# Shaping a nanobody against a PqqD family protein

The nanobody covers a surface of this bacterial PqqD family protein where beta strands, rich in aromatic residues and glycines, lie between an acidic loop and a helical patch.

Target sequence: MARHEDRALPTRVAAAVFKRLPEGGVLFSTETEVYFGVGEVGARIWELLPPAAHTVDEMVAILSAKYHDVTADQIRADVERFLGELLDNGLVAYDPAHPSGGPAIS

Starting nanobody: EVQLVESGGGLVQPGGSLRLSCAASGRTDDIIISGWFRQAPGQEREFVALIAQKSGAADYSDSAKGRFTISRDNAKNTVYLQMNSLKPEDTGVYFCAAVLYQGLSEPYWGQGTQVTVSS

This is the structural model for those sequences.
Amino acid sequence: MARHEDRALPTRVAAAVFKRLPEGGVLFSTETEVYFGVGEVGARIWELLPPAAHTVDEMVAILSAKYHDVTADQIRADVERFLGELLDNGLVAYDPAHPSGGPAIS
Amino acid sequence: EVQLVESGGGLVQPGGSLRLSCAASGRTDDIIISGWFRQAPGQEREFVALIAQKSGAADYSDSAKGRFTISRDNAKNTVYLQMNSLKPEDTGVYFCAAVLYQGLSEPYWGQGTQVTVSS
């Protein structure tokens, strides 16, 4: 059982451009000129990044209200995995004051 | 894996038309979005058109709207770009791209087909 503090979400980098389609979307880095495909859930996670939601718990709550046939624990796992992929590819970043997604201040 | 092969490029006069084709093979059932991108010499690759696999919904760059149409033939696993009213500015190498289902993934790219619009 994982215990965690509610973590701040990373923010989209200025170089990331998103084109949304019903089945998902395409992310493009204007800095690296690399394109990434995302599925429907990944596209929704991207859309919920700040300022739409500010913390992982907020994002999980929003997604849980939409995807009723999936547990909150599974949604959290999917969210954290996808955020990790976005970080690894330079598409999001944390505030320098909270470089590893530290606890939400509010 | 997915392999993409473009065809249909060529030399055409301004105002002319070309139809590009992109034949997909391999894991074609996993494709969720297909698209066309282009690159002129010394310039960045730029988005031209996207099409969603199931819905058929399409999106276009500002330069393509009203002149280009992306479409798809599911029986042939082929995506088309109909290019009308071609301009010298449309000259470049046109790449087909395919985005596969799930997660964050790099698209598969074709080798490109040359389009040259010149008098």
């Amino acid at each position: 059982m994982a215990r965690h503090e509610d973590r701040a979400l990373p923010t989209r980098v200025a170089a990331a451009v998103f084109k949304r389609l019903p089945e998902g979307g395409v992310l493009f880095s204007t800095e690296t000129e690399v394109y990434f495909g995302v599925g429907e859930v990944g596209a929704r996670i991207w859309e919920l990044l700040p300022p739409a939601a500010h913390t992982v718990d907020e994002m999980v709550a929003i997604l849980s209200a939409k995807y009723h046939d999936v547990t909150a624990d599974q949604i959290r796992a999917d969210v954290e995995r996808f955020l990790g992929e976005l970080l690894d590819n330079g598409l999001v970043a944390y505030d320098p004051a909270h470089p590893s997604g530290g606890p939400a201040i509010s | 894996e997915v392999q993409l092969v473009e065809s249909g490029g060529g030399l055409v006069q301004p105002g002319g038309s070309l139809r590009l084709s992109c034949a997909a093979s391999g894991r074609t059932d996993d494709i969720i979005i297909s698209g066309w991108f282009r690159q002129a010499p010394g310039q960045e690759r730029e988005f031209v058109a996207l099409i969603a696999q199931k819905s058929g919904a399409a999106d276009y760059s500002d330069s393509a709207k009203g002149r280009f149409t992306i479409s798809r033939d599911n029986a042939k696993n082929t995506v088309y770009l109909q290019m009308n009213s071609l301009k010298p500015e449309d000259t470049g190498v046109y790449f087909c791209a395919a985005v596969l289902y799930q997660g964050l993934s790099e698209p598969y790219w074709g080798q490109g087909t040359q389009v040259t619009v010149s008098s």

All structures and binding effects here are computed, and none is measured. Numbering runs sequentially along each chain, without an antibody scheme. Each mutant makes replacements in the template, the best binder so far.

## A52->E + V99->F

With A52->E + V99->F, the nanobody is predicted to bind more tightly. In CDR2, A52 touches only target L21, whereas glutamate also reaches P22 and E23 and hydrogen-bonds to the backbone of E23 and G24, despite E23's like charge. In CDR3, F99 extends valine's contact with target G37 across V26, Y35 and F36. Either replacement could be responsible, and both enter the template.

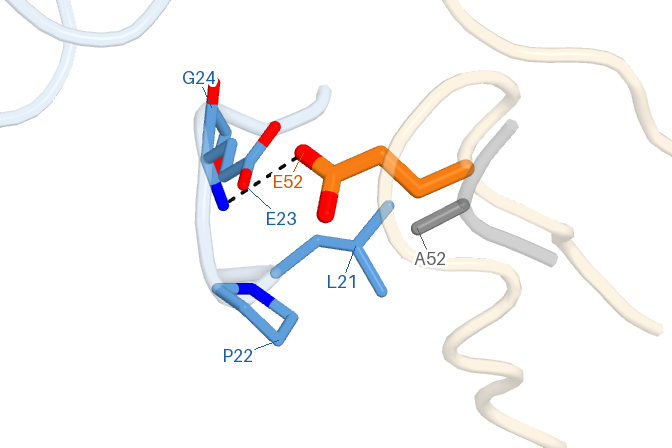
A52->E beside target L21, P22, E23 and G24, with the old side chain gray, the new one orange and target residues blue. Only one of the repeated predictions is pictured each time, with dashes for its possible hydrogen bonds; only those that persist from model to model count as bonds in the text.

## E52->M + E106->F

The mutant E52->M + E106->F is inferior by the score. Methionine stays against target L21 and E23 but gives up glutamate's hydrogen bonds to the backbone. In CDR3, F106 meets target V34 and F36, just as E106 does. The missing bonds are a plausible cause, though neither replacement is isolated.

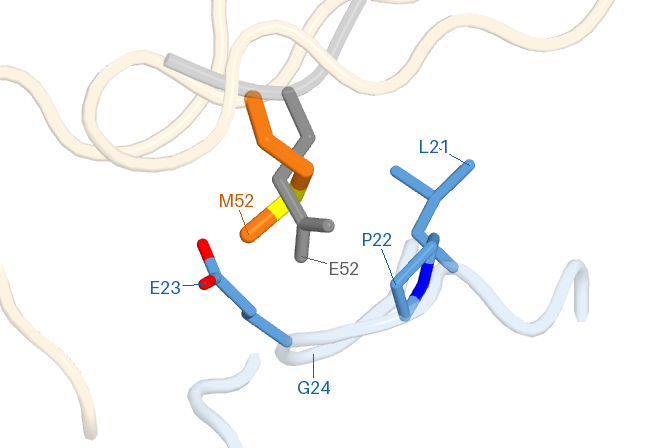
E52->M beside target L21, P22, E23 and G24.

## Y101->F + E106->L

Weaker binding is predicted for Y101->F + E106->L. Both CDR3 positions cover less of the target: residue 101 keeps G39 but loses V38, and residue 106 keeps F36 but loses V34. Making side chains more hydrophobic does not ensure closer packing.

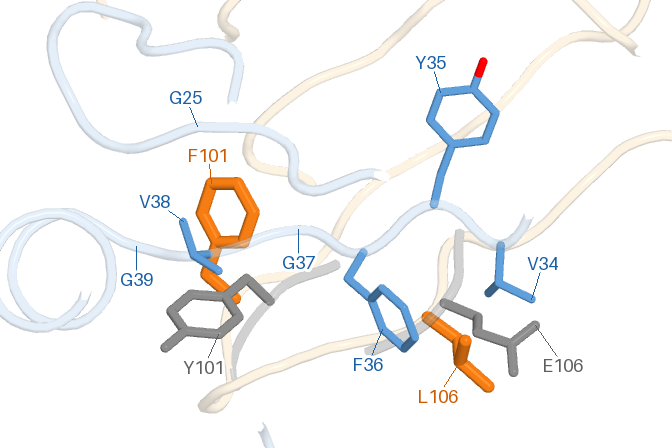
Y101->F + E106->L along target V34 through G39.

## K54->L + S55->D

K54->L + S55->D, in CDR2, is inferior to the template by the score. K54 rests against target E23 and S55 grazes P22, but neither successor holds a lasting contact. Removing a positive charge and adding a negative one probably suits this acidic loop poorly.

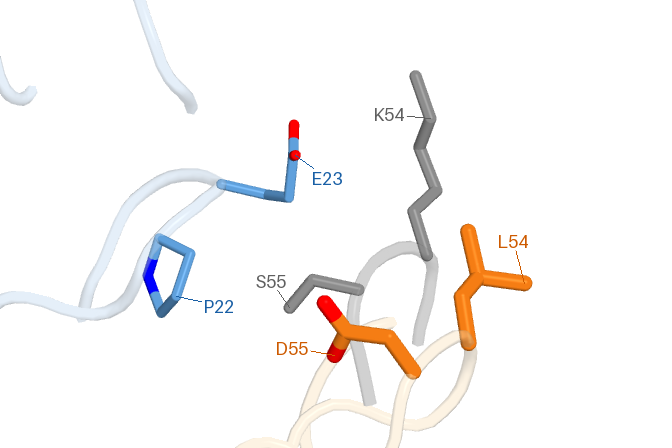
K54->L + S55->D near target P22 and E23.

## I33->F

The I33->F mutant is expected to bind more weakly. This CDR1 isoleucine nestles against target L21, G25 and V26. The ring trades V26 for G24, suggesting a poorer fit to the strand, even though binder F47 gains a backbone hydrogen bond to target Y35.

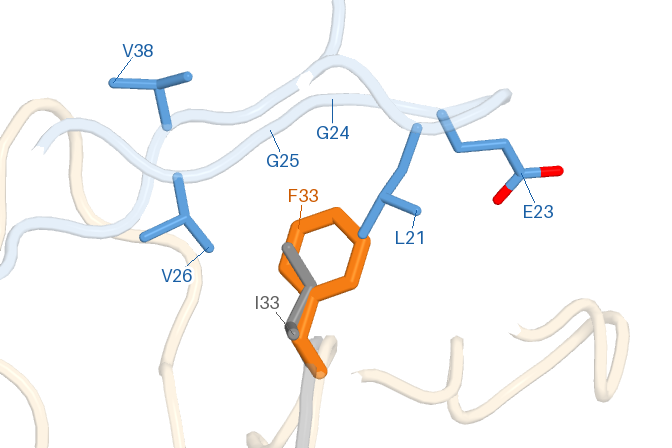
I33->F among target L21, G24, G25 and V26.

## S55->P + S105->G

By the score, S55->P + S105->G is inferior. Position 55 stays marginal, brushing target E23 instead of P22, and G105 in CDR3 preserves serine's backbone hydrogen bond with target G37. The cost may be indirect: binder D59 loses its salt bridge to target K19, and binder Y101 leaves target G39.

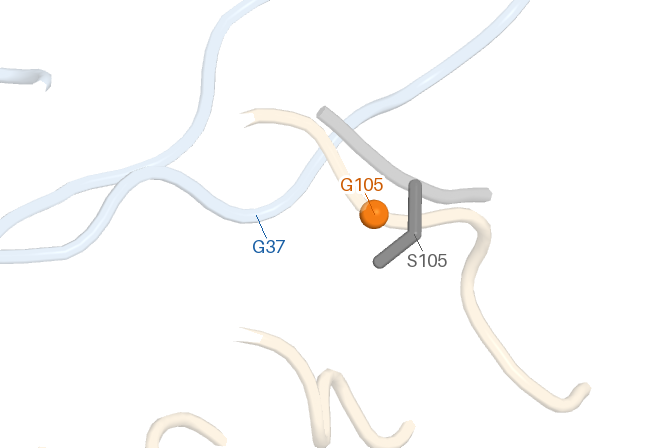
S105->G next to target G37.

## Y101->F

Alone, Y101->F is about level by the score, so the template keeps tyrosine. Steady contact with target V38 and G39 disappears, as does binder D59's salt bridge, suggesting that these matter little here. It also points to E106->L as the likely liability in the earlier pair.

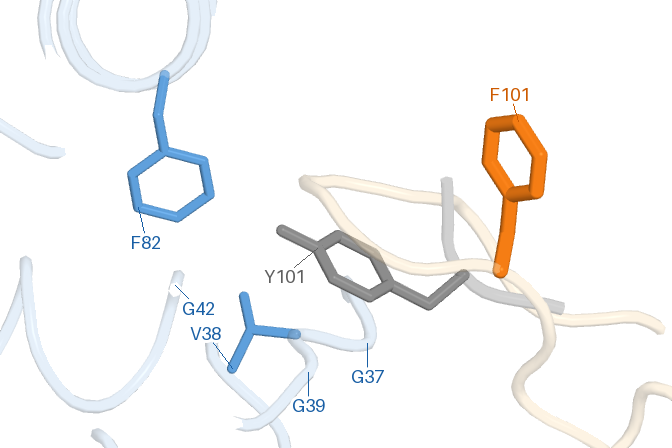
Y101->F near target G37, V38 and G39.

## F99->E

F99->E is predicted to bind far more weakly. Phenylalanine lies across target V26, Y35, F36 and G37, while the mutant cannot be placed reliably on the target. Swapping a ring for a charge on this largely nonpolar patch probably costs both packing and the penalty of shedding water.

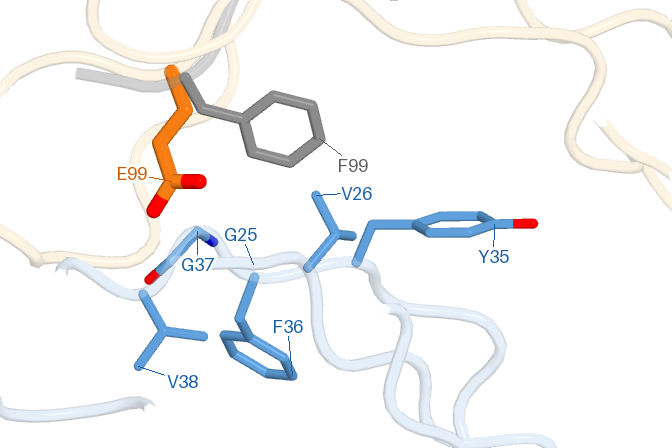
F99->E laid onto the template's pose, with target V26, Y35, F36 and G37.

## L50->A + G103->R

The pair L50->A + G103->R is far inferior by the score. In the template, L50 in CDR2 contacts target K19, L21 and V26, and G103 in CDR3 skims G37, F82 and E85. The mutant yields no trustworthy complex, so lost packing at 50 and crowding at 103 remain guesses.

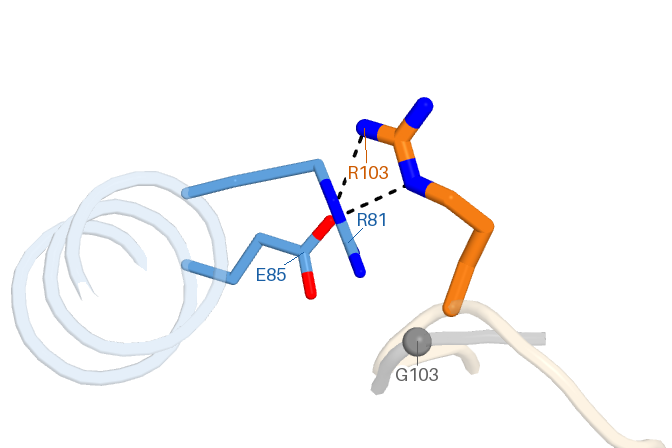
G103->R with target R81 and E85.

## I32->F + L100->R

Tighter binding is predicted for I32->F + L100->R. In CDR1, I32 only grazes target V38, whereas F32 lies along G37, V38 and G39, where glycines leave room for a flat ring. In CDR3, L100 has no lasting contact and R100 just brushes target G37. Binder D59's salt bridge and some peripheral packing are lost. The contributions cannot be separated, and both replacements join the template.

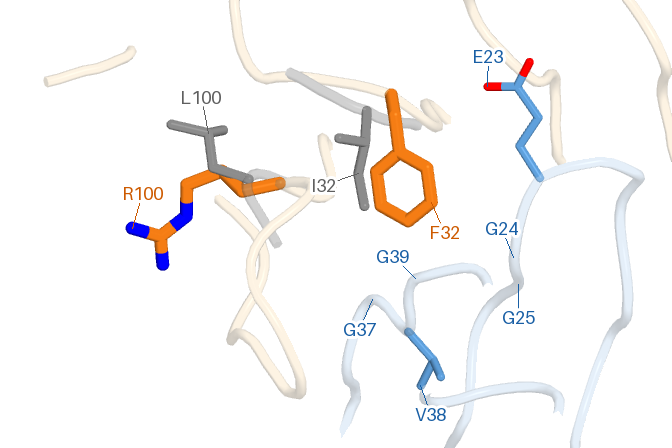
I32->F + L100->R near target G37, V38 and G39.

## L50->F

L50->F proves inferior by the score. The ring retains target K19 and V26 but loses L21, and binder W109 parts from target Y35. Despite contacts gained elsewhere, leucine's smaller, branched shape seems the better fit.

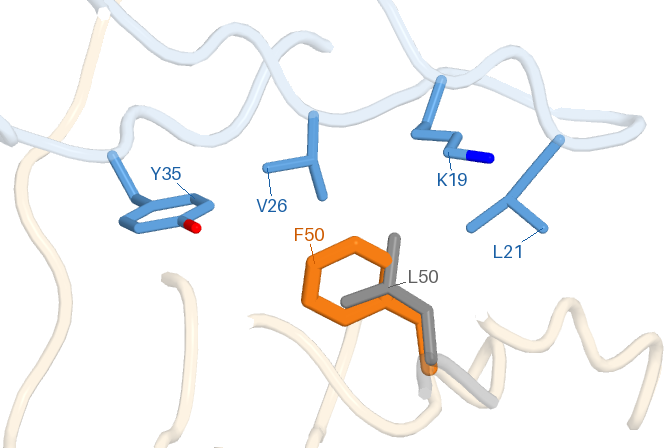
L50->F among target K19, L21, V26 and Y35.

## G103->L

G103->L is superior by the score and becomes the template. Glycine only skirts target G37 through G39 and F82, while leucine settles against V41, D78 and F82 on the helices. Filling this partly hydrophobic space probably explains the gain. Other contacts shift too: binder F32 moves from target G37 and V38 to E23, with which binder K54 forms a salt bridge.

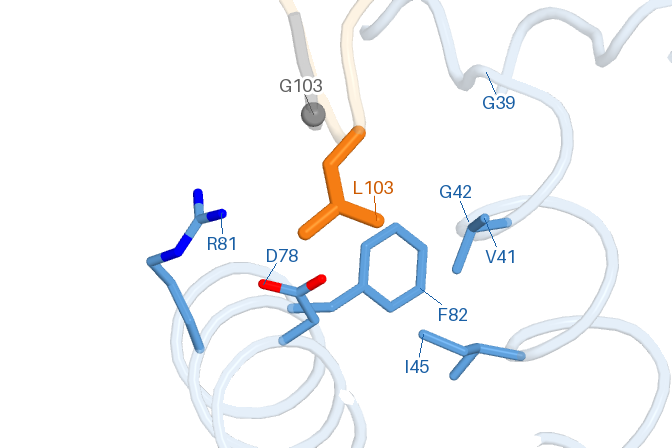
G103->L beside target V41, D78 and F82.

## I33->L

The I33->L mutant is predicted to bind far more weakly. Leucine keeps target L21 but loses G25 and V26, and contacts of binder F32, R45 and F47 change as well. Since the two side chains are isomers, the position of the branch appears to matter. Like phenylalanine here, leucine misses V26.

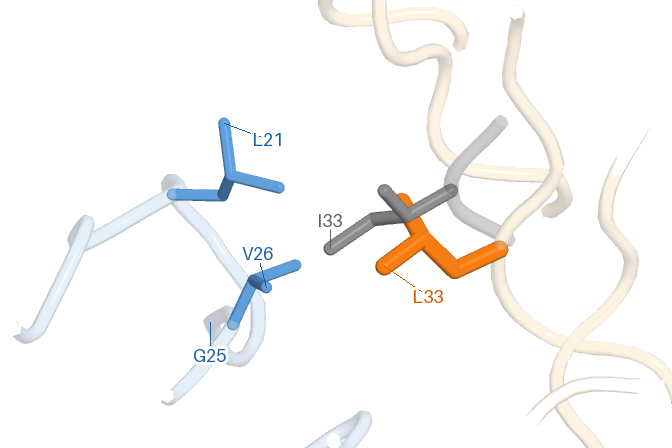
I33->L with target L21, G25 and V26.

## Y101->G

Y101->G is inferior by the score. In this template, tyrosine touches target E23 and G39 and hydrogen-bonds to the backbone of E40, while glycine scarcely reaches G39. Because phenylalanine is tolerated in an earlier template without steady contact, the ring may also help shape CDR3, which glycine would loosen.

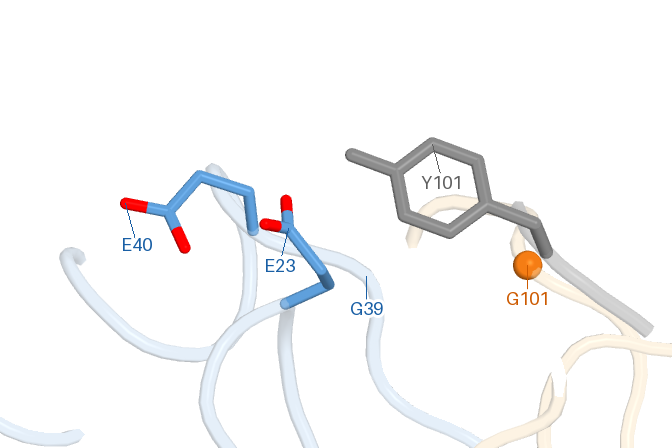
Y101->G near target E23, G39 and E40.

## D59->P + P107->F

Much weaker binding is computed for D59->P + P107->F. In CDR2, P59 presses on target K19 and L21, which aspartate only grazes. In CDR3, F107 adds target V26, F36 and G37 to proline's contact with Y35, plus a backbone hydrogen bond to Y35. Yet binder I33 loses target G25 and V26, so the new contacts may displace more valuable ones. Adding or removing a proline could also disturb the backbone.

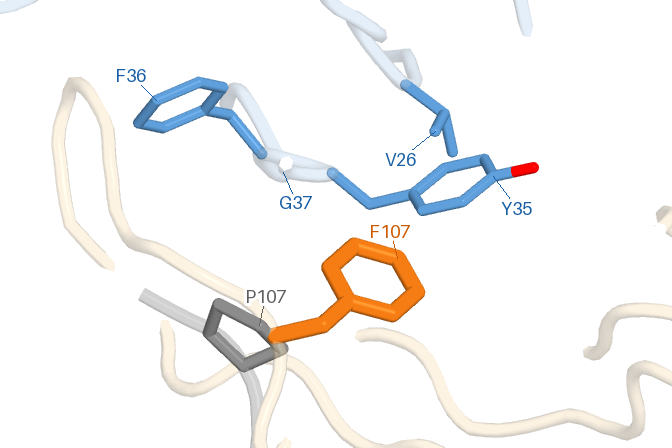
P107->F against target V26, Y35, F36 and G37.

## Q102->D

Q102->D is predicted to bind more tightly and is kept. Both residues at this CDR3 position make the same backbone hydrogen bond with target G39, so the contacts do not explain the gain.

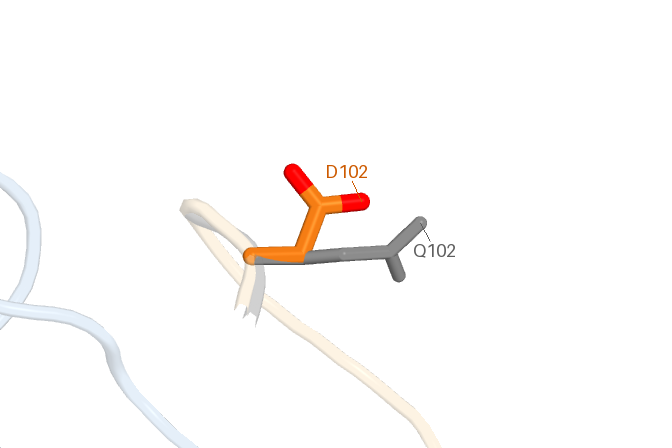
Q102->D, with no target residue near enough to draw.

## The final design

The best design carries I32->F + A52->E + V99->F + L100->R + Q102->D + G103->L. It is far superior to the start by the score, and its interface is modelled with confidence.

Final sequence: EVQLVESGGGLVQPGGSLRLSCAASGRTDDIFISGWFRQAPGQEREFVALIEQKSGAADYSDSAKGRFTISRDNAKNTVYLQMNSLKPEDTGVYFCAAFRYDLLSEPYWGQGTQVTVSS

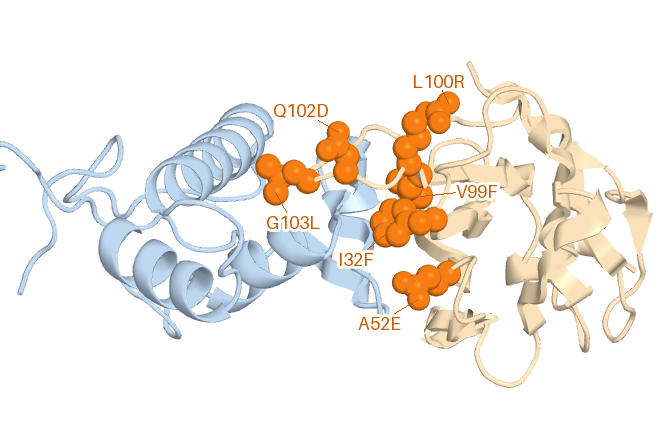
The final complex, with the target pale blue, the binder pale orange and side chains that differ from the start as orange spheres.

## What this target wants from a binder

On the strands, the predictions favor hydrophobic side chains of particular shapes: isoleucine at binder position 33 against target L21, G25 and V26, leucine at 50 against K19 and V26, and phenylalanine at 99 over V26, F36 and G37. Binder F37, P107 and W109 gather around target Y35.

On the helices, they favor leucine at binder position 103, which joins its neighbor L104 against target F82. Binder D102 and S105 pair their backbones with target G39 and G37, with aspartate preferred to glutamine at 102. An aromatic ring at 101 and glutamate at 106 appear worth keeping. At the acidic loop, the favored designs have E52 accepting a hydrogen bond from the target backbone, though E52, like F32 and R100, is never tested alone.

The predictions argue against a negative charge at binder position 99, leucine or phenylalanine at 33, phenylalanine at 50 and glycine at 101. The pairs L50->A + G103->R and D59->P + P107->F are strongly disfavored, and the latter suggests that extra contacts are worth little if they unseat I33.